# Tuning a nanobody against a Bacillus thioredoxin family protein

The target, a thioredoxin family protein from Bacillus: MVVEEWQEIRTGDIMKHKELALFLFTPICGTCKLAEKMLTVIQELLPDFPIKKVNLNYTPELASEWEIQSVPCLLLFKHGVLIKKIFAFQSVDYLYKEIKYLCSTEE

The starting nanobody: QVQLQESGGGLVQAGGSLRLSCVASGRTLSNHEMVWFRQAPGKERKFVAAIKGRTTVYAESVKGRFTISRDNAKNTVHLQMNSLKPEDTAVYYCHSFLLGLREHYWGKGTQVTVSS

Modelled complex:
Amino acid sequence: MVVEEWQEIRTGDIMKHKELALFLFTPICGTCKLAEKMLTVIQELLPDFPIKKVNLNYTPELASEWEIQSVPCLLLFKHGVLIKKIFAFQSVDYLYKEIKYLCSTEE
Amino acid sequence: QVQLQESGGGLVQAGGSLRLSCVASGRTLSNHEMVWFRQAPGKERKFVAAIKGRTTVYAESVKGRFTISRDNAKNTVHLQMNSLKPEDTAVYYCHSFLLGLREHYWGKGTQVTVSS
């Protein structure tokens, strides 16, 4: 399983998922490669959970919109609402628990 | 106030070379990630190459043919394009990005046309 890249993000794309994780990166970011590998493992464990990646070079204005100060960054959305921003990925276990918690919460 | 100006585009035959330059004015961008993008007619803008400090990254389609470099004293970024192909035909844009300050700037672009 590979994490699908979205070049352009629109509100409608986010809204069509009950839960969604967006991974923000840039190609020059060395630590982003490790972060992506961790998310690939998560995708294998949760194949039906949507994880998408976004190169902020294409859409740098999103950094201001979501107040993003560093990459790698994982954004957790529920019904199009940003619930959590994760900058310290810590471990696969940590990310897995955060995503499972997101999925277990009622709106 | 900050402006990026690309230059060095033009018409070249396949197999030829071009050197693009991007000069920044109004602000020193030495700490910025500098990126080249290109956009062919009717297509999405595509990543070409990036440089930050001494680290460089290339799109797979240009690896081995293009070289990005930076002259901080002149506040300039270059893209050396060798072994050009018709598929490289596009408007090439210079982009500057400093995420920590949420700063980004785009140049106006320079046309590169590669004929068969």
């Amino acid at each position: 399983m590979v994490v699908e890249e979205w070049q352009e993000i629109r509100t409608g794309d986010i809204m069509k998922h009950k839960e969604l994780a967006l991974f923000l990166f840039t190609p020059i970011c060395g630590t982003c490669k490790l972060a992506e590998k961790m998310l690939t493992v998560i995708q294998e464990l949760l194949p039906d959970f949507p994880i998408k990646k976004v190169n902020l070079n294409y859409t740098p204005e999103l950094a201001s919109e979501w107040e993003i100060q560093s990459v790698p960054c994982l954004l957790l959305f529920k019904h199009g609402v940003l619930i959590k921003k994760i900058f310290a990925f810590q471990s696969v276990d940590y990310l897995y628990k955060e995503i499972k918690y997101l999925c277990s919460t009622e709106e | 106030q900050v402006q990026l100006q690309e230059s060095g585009g033009g018409l070249v035959q396949a197999g030829g070379s071009l050197r693009l330059s991007c000069v920044a004015s109004g602000r020193t961008l030495s700490n910025h990630e500098m990126v080249w993008f290109r956009q062919a007619p009717g297509k999405e803008r595509k990543f070409v190459a990036a440089i930050k400090g001494r680290t460089t990254v290339y799109a797979e389609s240009v690896k081995g043919r293009f070289t990005i470099s930076r002259d901080n004293a002149k506040n300039t970024v270059h893209l050396q394009m060798n072994s050009l192909k018709p598929e490289d035909t596009a408007v090439y844009y210079c982009h500057s990005f400093l995420l920590g300050l949420r700063e980004h700037y785009w140049g106006k672009g320079t046309q590169v046309t590669v004929s068969s």

Residues are numbered sequentially along each chain, without an antibody numbering scheme. All structures and effects on binding described here come from computation, not experiment.

The site centers on a helical stretch of the target that includes L56, N57, Y58, P60 and S64. Flanking it are two loops, T26 to I28 and E67 to V71, with Q7 at the edge. The nanobody meets the first loop mainly with CDR1 and CDR2 and the second with CDR3. CDR3 also covers much of the helical stretch, together with framework residues F37 and F47.

Each variant is made from, and compared with, the best design so far, called the incumbent. Mutations always refer to the nanobody.

## 1. H32Y and E33Y

With H32Y and E33Y, the modelled interface deteriorates. In CDR1 of the incumbent, H32 makes no lasting target contact, whereas E33 hydrogen-bonds to target T26 and N57 and lies against I28. The variant cannot be placed reliably on the target. Losing those hydrogen bonds is a plausible cause, but the pair does not separate the two mutations.

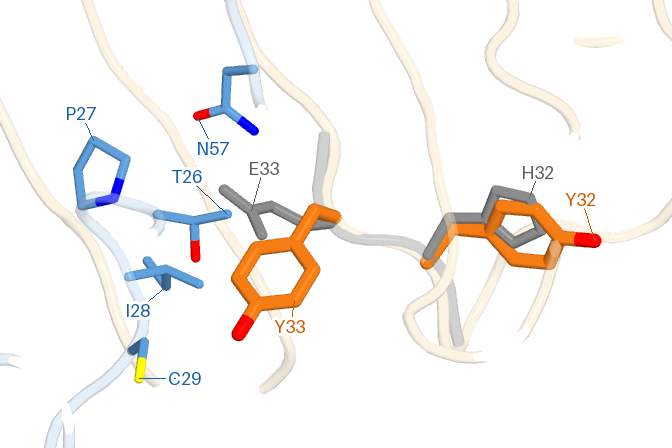
H32Y and E33Y overlaid on the earlier pose near target T26, I28 and N57, with old side chains gray, new ones orange and target residues blue. Dashes in these pictures mark polar contacts in a single prediction; the discussion ignores those that don't recur across predictions.

## 2. E33Y

Alone, E33Y is computed to be strongly unfavorable, again leaving the binding mode uncertain. A compact carboxylate can accept hydrogen bonds from both target T26 and N57, an arrangement that a bulky phenol probably cannot reproduce. The contacts do not explain why adding H32Y softens the penalty.

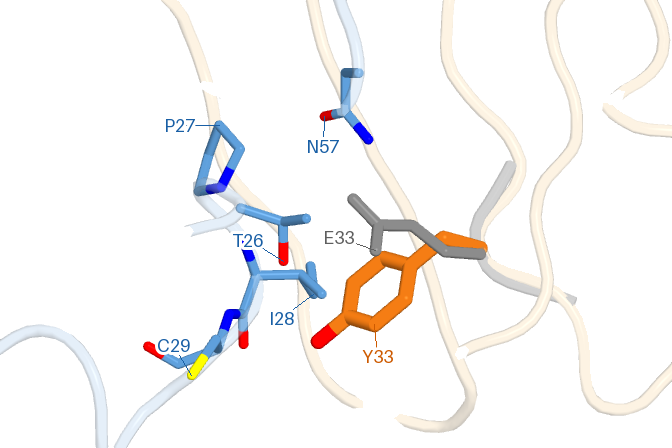
E33Y overlaid on the earlier pose beside target T26, I28 and N57.

## 3. A50R and F97V

The modelled interface deteriorates sharply with A50R and F97V, and no dependable pose emerges. In the incumbent, CDR2 residue A50 only grazes target I28, while CDR3 residue F97 rests against target T26, L56 and P60. Arginine may crowd the first position, and valine may be too short to span the second. Either could account for the result.

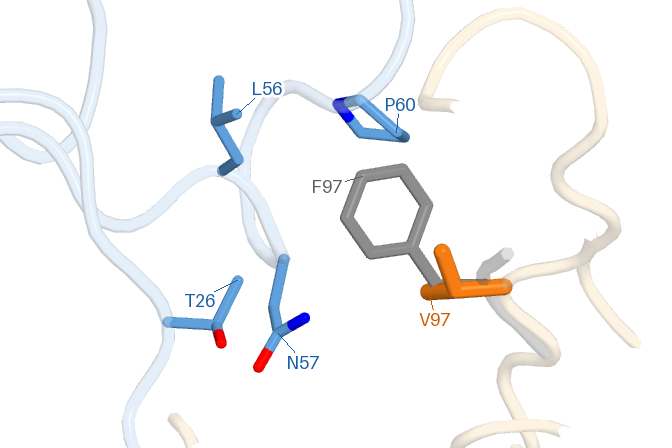
F97V overlaid on the earlier pose among target T26, L56, N57 and P60.

## 4. G100A

G100A improves the modelled interface and gives a new incumbent. This CDR3 position brushes target Q69 both before and after, so the contacts do not explain the gain. Alanine allows fewer backbone conformations than glycine and may steady the loop.

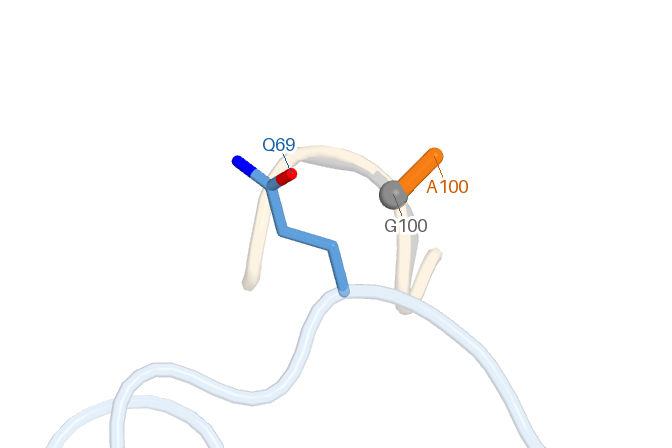
G100A next to target Q69.

## 5. T55V and F97S

Together, T55V and F97S are computed to be highly unfavorable, and the variant finds no well-defined position. In CDR2, valine keeps roughly the shape of T55, which leans on target I28. Serine, by contrast, removes the whole F97 ring from target L56 and P60. That makes F97S the likelier cause, although it is not tested alone.

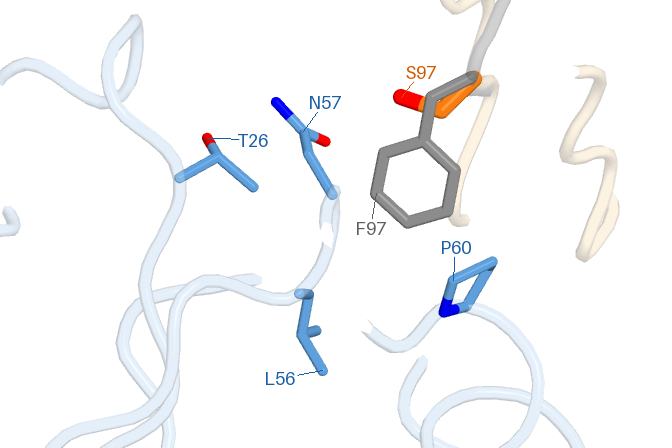
F97S with target T26, L56, N57 and P60.

## 6. L99F and A100L

Introducing L99F and A100L makes the modelled interface deteriorate severely. In the incumbent's CDR3, L99 nestles between target L56 and the I68 to V71 segment, and A100 just reaches target Q69. Enlarging both may overfill this space, though the variant's pose is too uncertain to locate a clash.

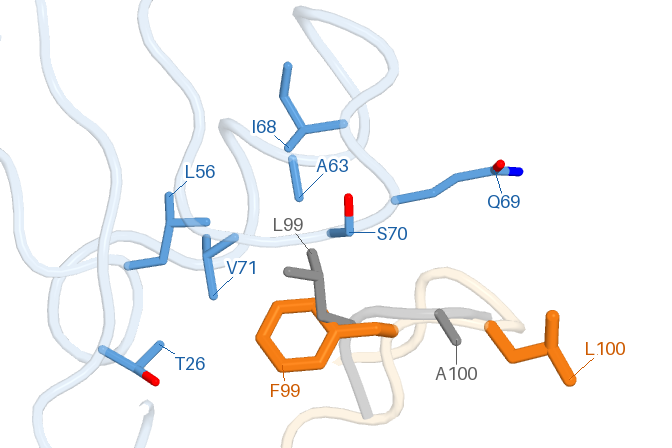
L99F and A100L overlaid on the earlier pose near target L56 and I68 to V71.

## 7. L99R and R102P

The combination of L99R and R102P is computed to be very unfavorable, with no reliable placement on the target. Arginine brings a charge where L99 meets the nonpolar target residues L56, I68 and V71. Proline removes the reach of R102 toward target A63 and E67 and constrains the CDR3 backbone. Both changes could be costly.

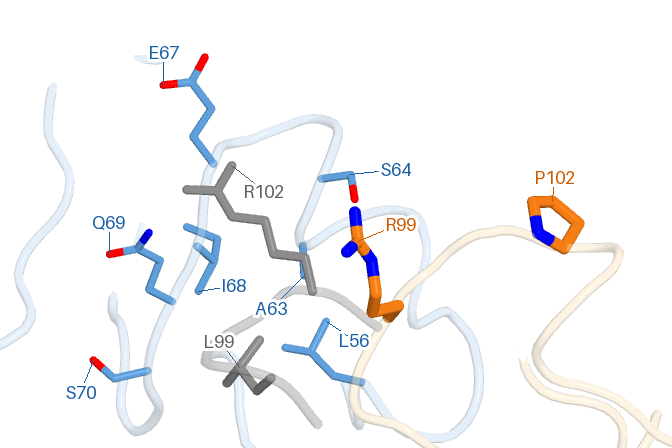
L99R and R102P overlaid on the earlier pose near target L56, A63, E67 and I68.

## 8. V57I and H104N

When V57I accompanies H104N, the modelled interface deteriorates. CDR2 position 57 still touches target P27 and I28, CDR3 position 104 still touches target P60, and the nanobody's R102 adds contact with target S64. The contacts offer no clear explanation, though asparagine may cover the proline less well than a histidine ring does.

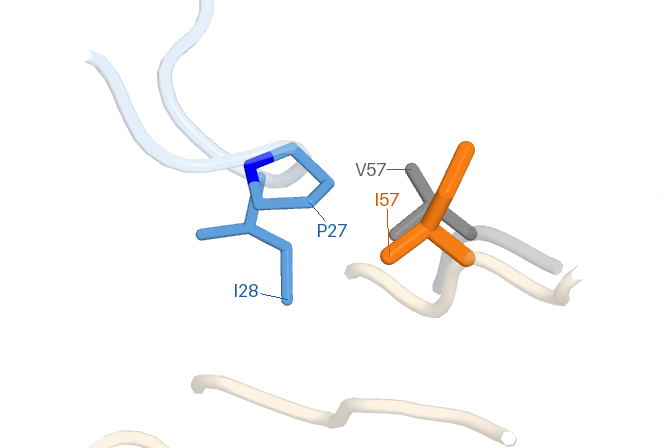
V57I against target P27 and I28.

## 9. V57A and R102W

V57A and R102W improve the modelled interface greatly, and both enter the incumbent. The smaller A57 keeps contact with target P27 but withdraws from I28. Where R102 met target A63 and E67, W102 also covers S64, I68 and Q69 and hydrogen-bonds to the I68 backbone. The nanobody's A100 gains a backbone hydrogen bond to target Q69 as well.

An indole offers a broad face and a hydrogen-bond donor, which seems to suit this junction of helix and loop. The share owed to V57A remains unknown.

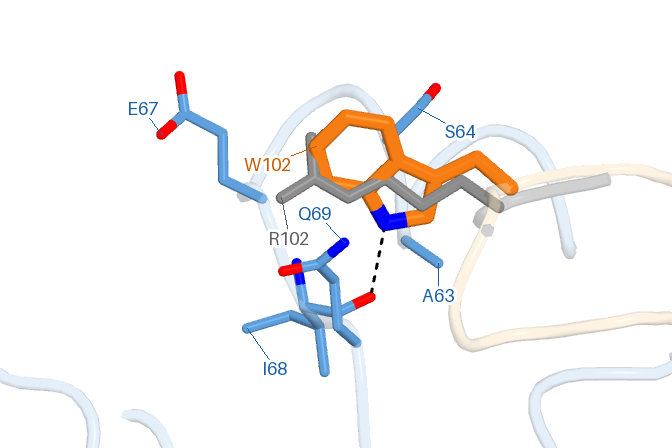
R102W beside target A63, S64, E67, I68 and Q69.

## 10. W102K

W102K is computed to be unfavorable. Lysine retains contact with target A63, S64 and E67 and the hydrogen bond to the I68 backbone. It loses the packing against target I68 and Q69, and the A100 hydrogen bond disappears. This single mutation suggests that the ring's breadth matters more than a positive charge near target E67.

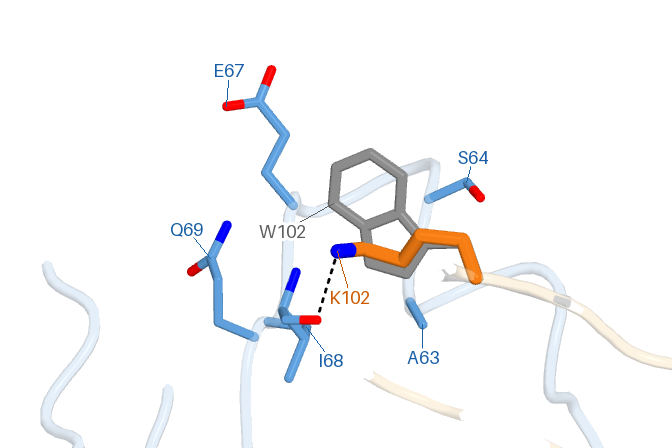
W102K beside target A63, S64, E67, I68 and Q69.

## 11. T55L

With T55L, the modelled interface deteriorates. Leucine touches target I28 just as threonine does, so the greater hydrophobicity brings no new partner. Elsewhere, a hydrogen bond between framework K46 and target Q7 is lost, but the local contacts do not account for the decline.

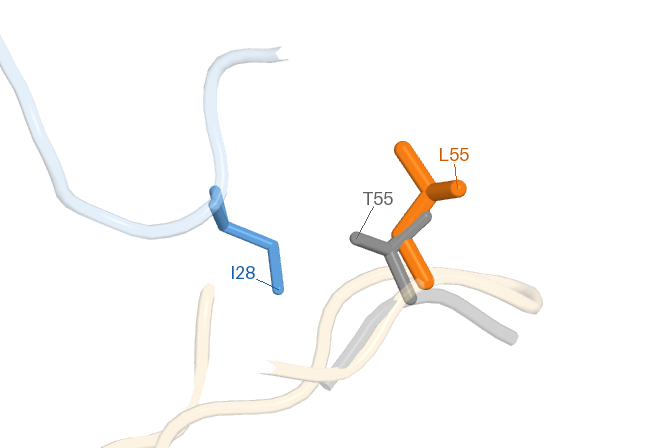
T55L against target I28.

## 12. F97L and W102G

Pairing F97L with W102G is computed to be unfavorable. F97 sits against target L56 and P60, whereas leucine only skims T26, N57 and P60. Glycine reduces the broad W102 contact to a slight touch on target S64, and the A100 hydrogen bond goes too. New contacts from V35 to target N57 and from H104 to target E61 apparently cannot offset the loss of two aromatic rings.

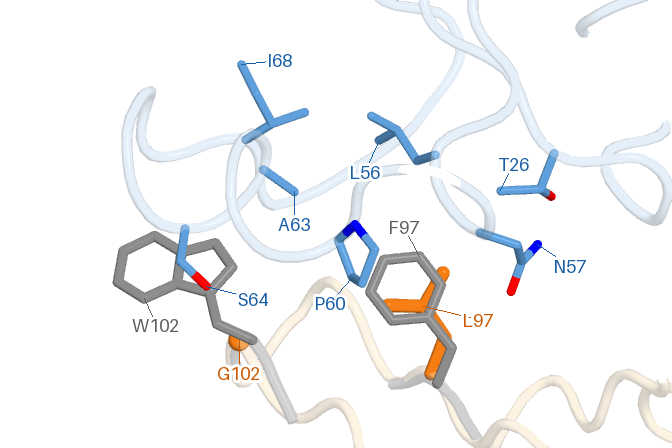
F97L and W102G with target L56, P60, S64 and I68.

## 13. H95W

The modelled interface deteriorates drastically with H95W, and the pose becomes uncertain. H95, at the base of CDR3, lies against target N57 and P60. The larger indole probably lacks room there.

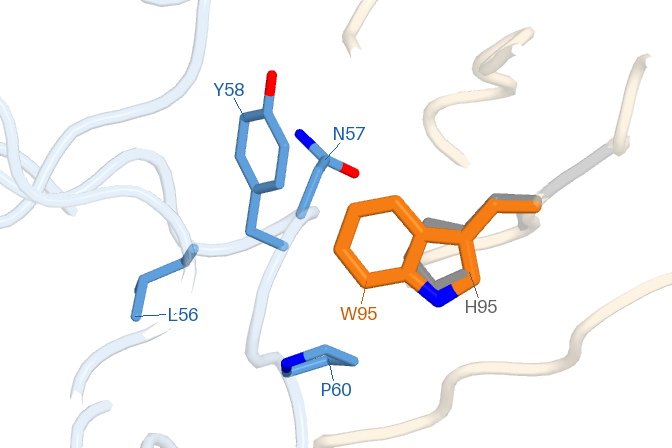
H95W overlaid on the earlier pose near target N57, Y58 and P60.

## 14. I51V and T55Y

I51V and T55Y leave the modelled interface about level, and neither is kept. CDR2 position 51 stays at the fringe of target I28, and Y55 touches that residue more lightly than threonine does. Since tyrosine is tolerated in this pair, bulk alone is unlikely to explain the T55L result.

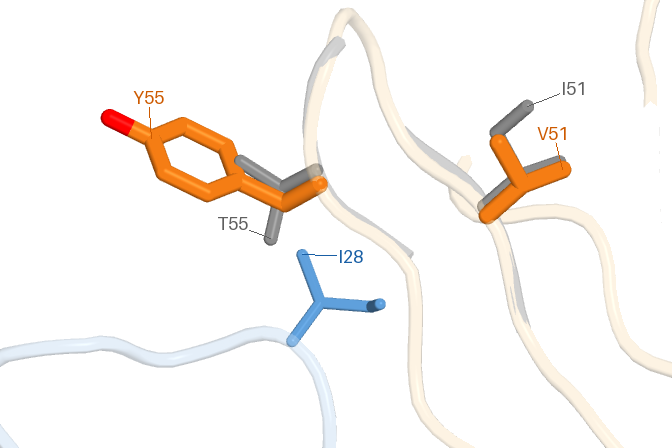
I51V and T55Y near target I28.

## 15. H95L

H95L is computed to be roughly neutral, so the incumbent stands. Leucine keeps contact with target N57 but leaves P60, and the K46 hydrogen bond to target Q7 is lost. Meanwhile V35, A57 and H104 gain contacts with target N57, I28 and E61, respectively. Taken with H95W, this suggests that moderate size matters more here than histidine's polarity.

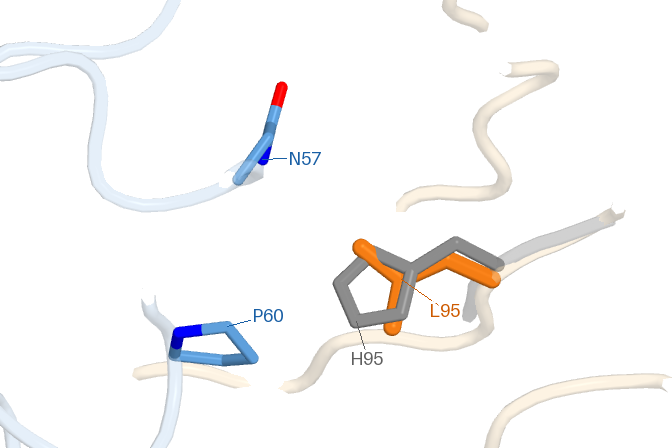
H95L beside target N57 and P60.

## 16. H104R

H104R causes the modelled interface to deteriorate steeply. Arginine preserves the contact with target P60 and even adds a salt bridge to E61. The K46 hydrogen bond is lost, but that also happens in the neutral H95L variant, so the contacts leave the large penalty unexplained. A new salt bridge need not mean a better design.

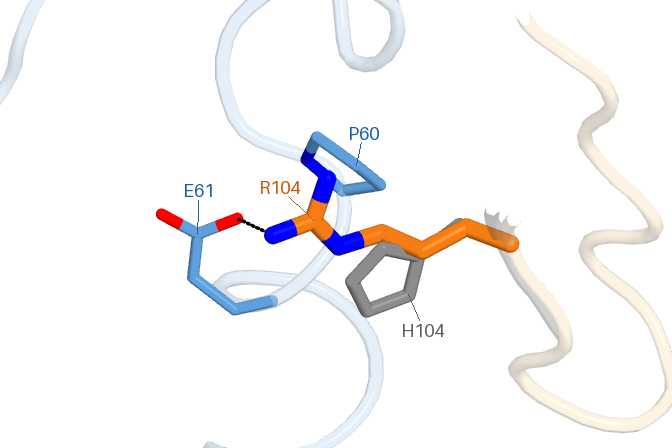
H104R with target P60 and E61.

## 17. I51G and L99I

With I51G and L99I, the modelled interface improves, and the pair is carried forward. Position 51 remains marginal to target I28. I99 keeps leucine's contacts with target L56, Q69 and S70 while exchanging V71 for I68, and both V35 and F97 gain contact with target N57. Isoleucine's branching may fit this hollow better, but removing the I51 side chain could also let the nanobody settle differently.

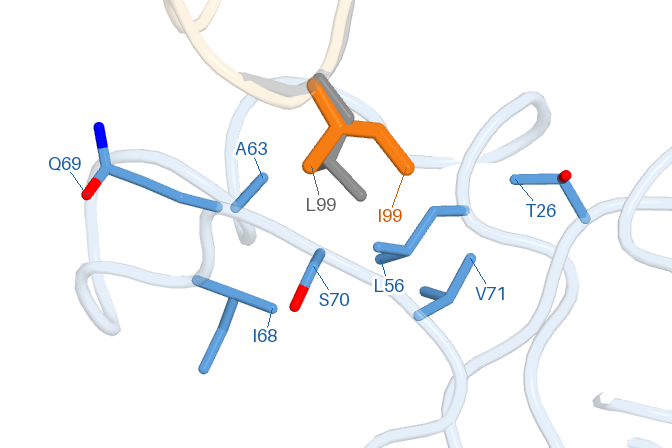
L99I among target L56, I68, Q69, S70 and V71.

## 18. E33L and T55Q

E33L with T55Q is computed to be strongly unfavorable, and no trustworthy pose results. Leucine cannot make the E33 hydrogen bonds to target T26 and N57, while glutamine places a longer polar group by target I28. The earlier E33Y result points toward position 33, although T55Q may contribute.

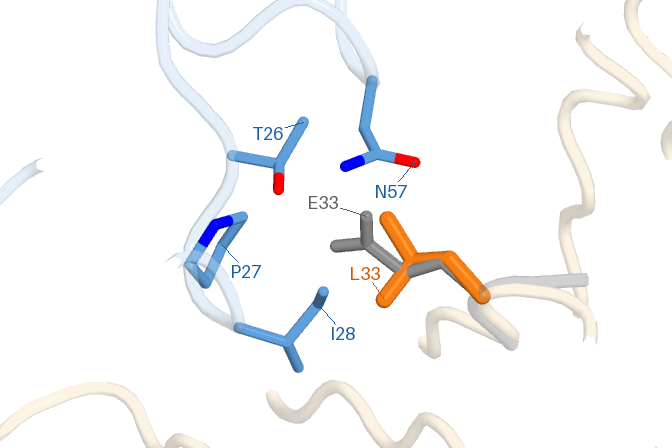
E33L overlaid on the earlier pose beside target T26, I28 and N57.

## The resulting design

The best design is variant 17: QVQLQESGGGLVQAGGSLRLSCVASGRTLSNHEMVWFRQAPGKERKFVAAGKGRTTAYAESVKGRFTISRDNAKNTVHLQMNSLKPEDTAVYYCHSFLIALWEHYWGKGTQVTVSS

It carries I51G, V57A, L99I, G100A and R102W. Its modelled interface is much improved over the start and is predicted with confidence.

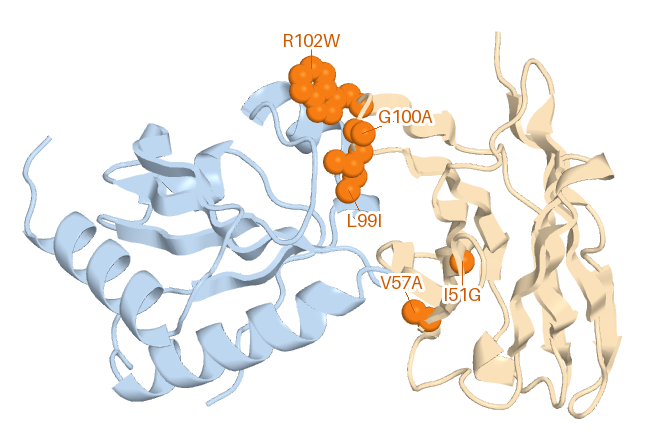
The final complex, with the target pale blue, the nanobody pale orange and side chains that differ from the start as orange spheres.

## What this target wants

At target T26 and N57, the predictions favor a hydrogen-bond acceptor, supplied by E33. Across the helical stretch they favor aromatic cover, with F97 on target L56 and P60 and a medium-sized residue, histidine or leucine, at nanobody position 95. F37 and F47 cover target Y58 in both the starting and final designs, but are never varied.

Along the target's E67 to V71 loop, the preferred CDR3 has a branched aliphatic residue at 99, alanine over glycine at 100, and tryptophan at 102, where it combines broad packing with a hydrogen bond to the target backbone.

The predictions argue against tyrosine at nanobody position 33, leucine at 55, tryptophan at 95, lysine at 102 and arginine at 104. Shrinking F97 or placing a bulky or charged residue at 99 also appears unfavorable, though that evidence comes only from paired mutations.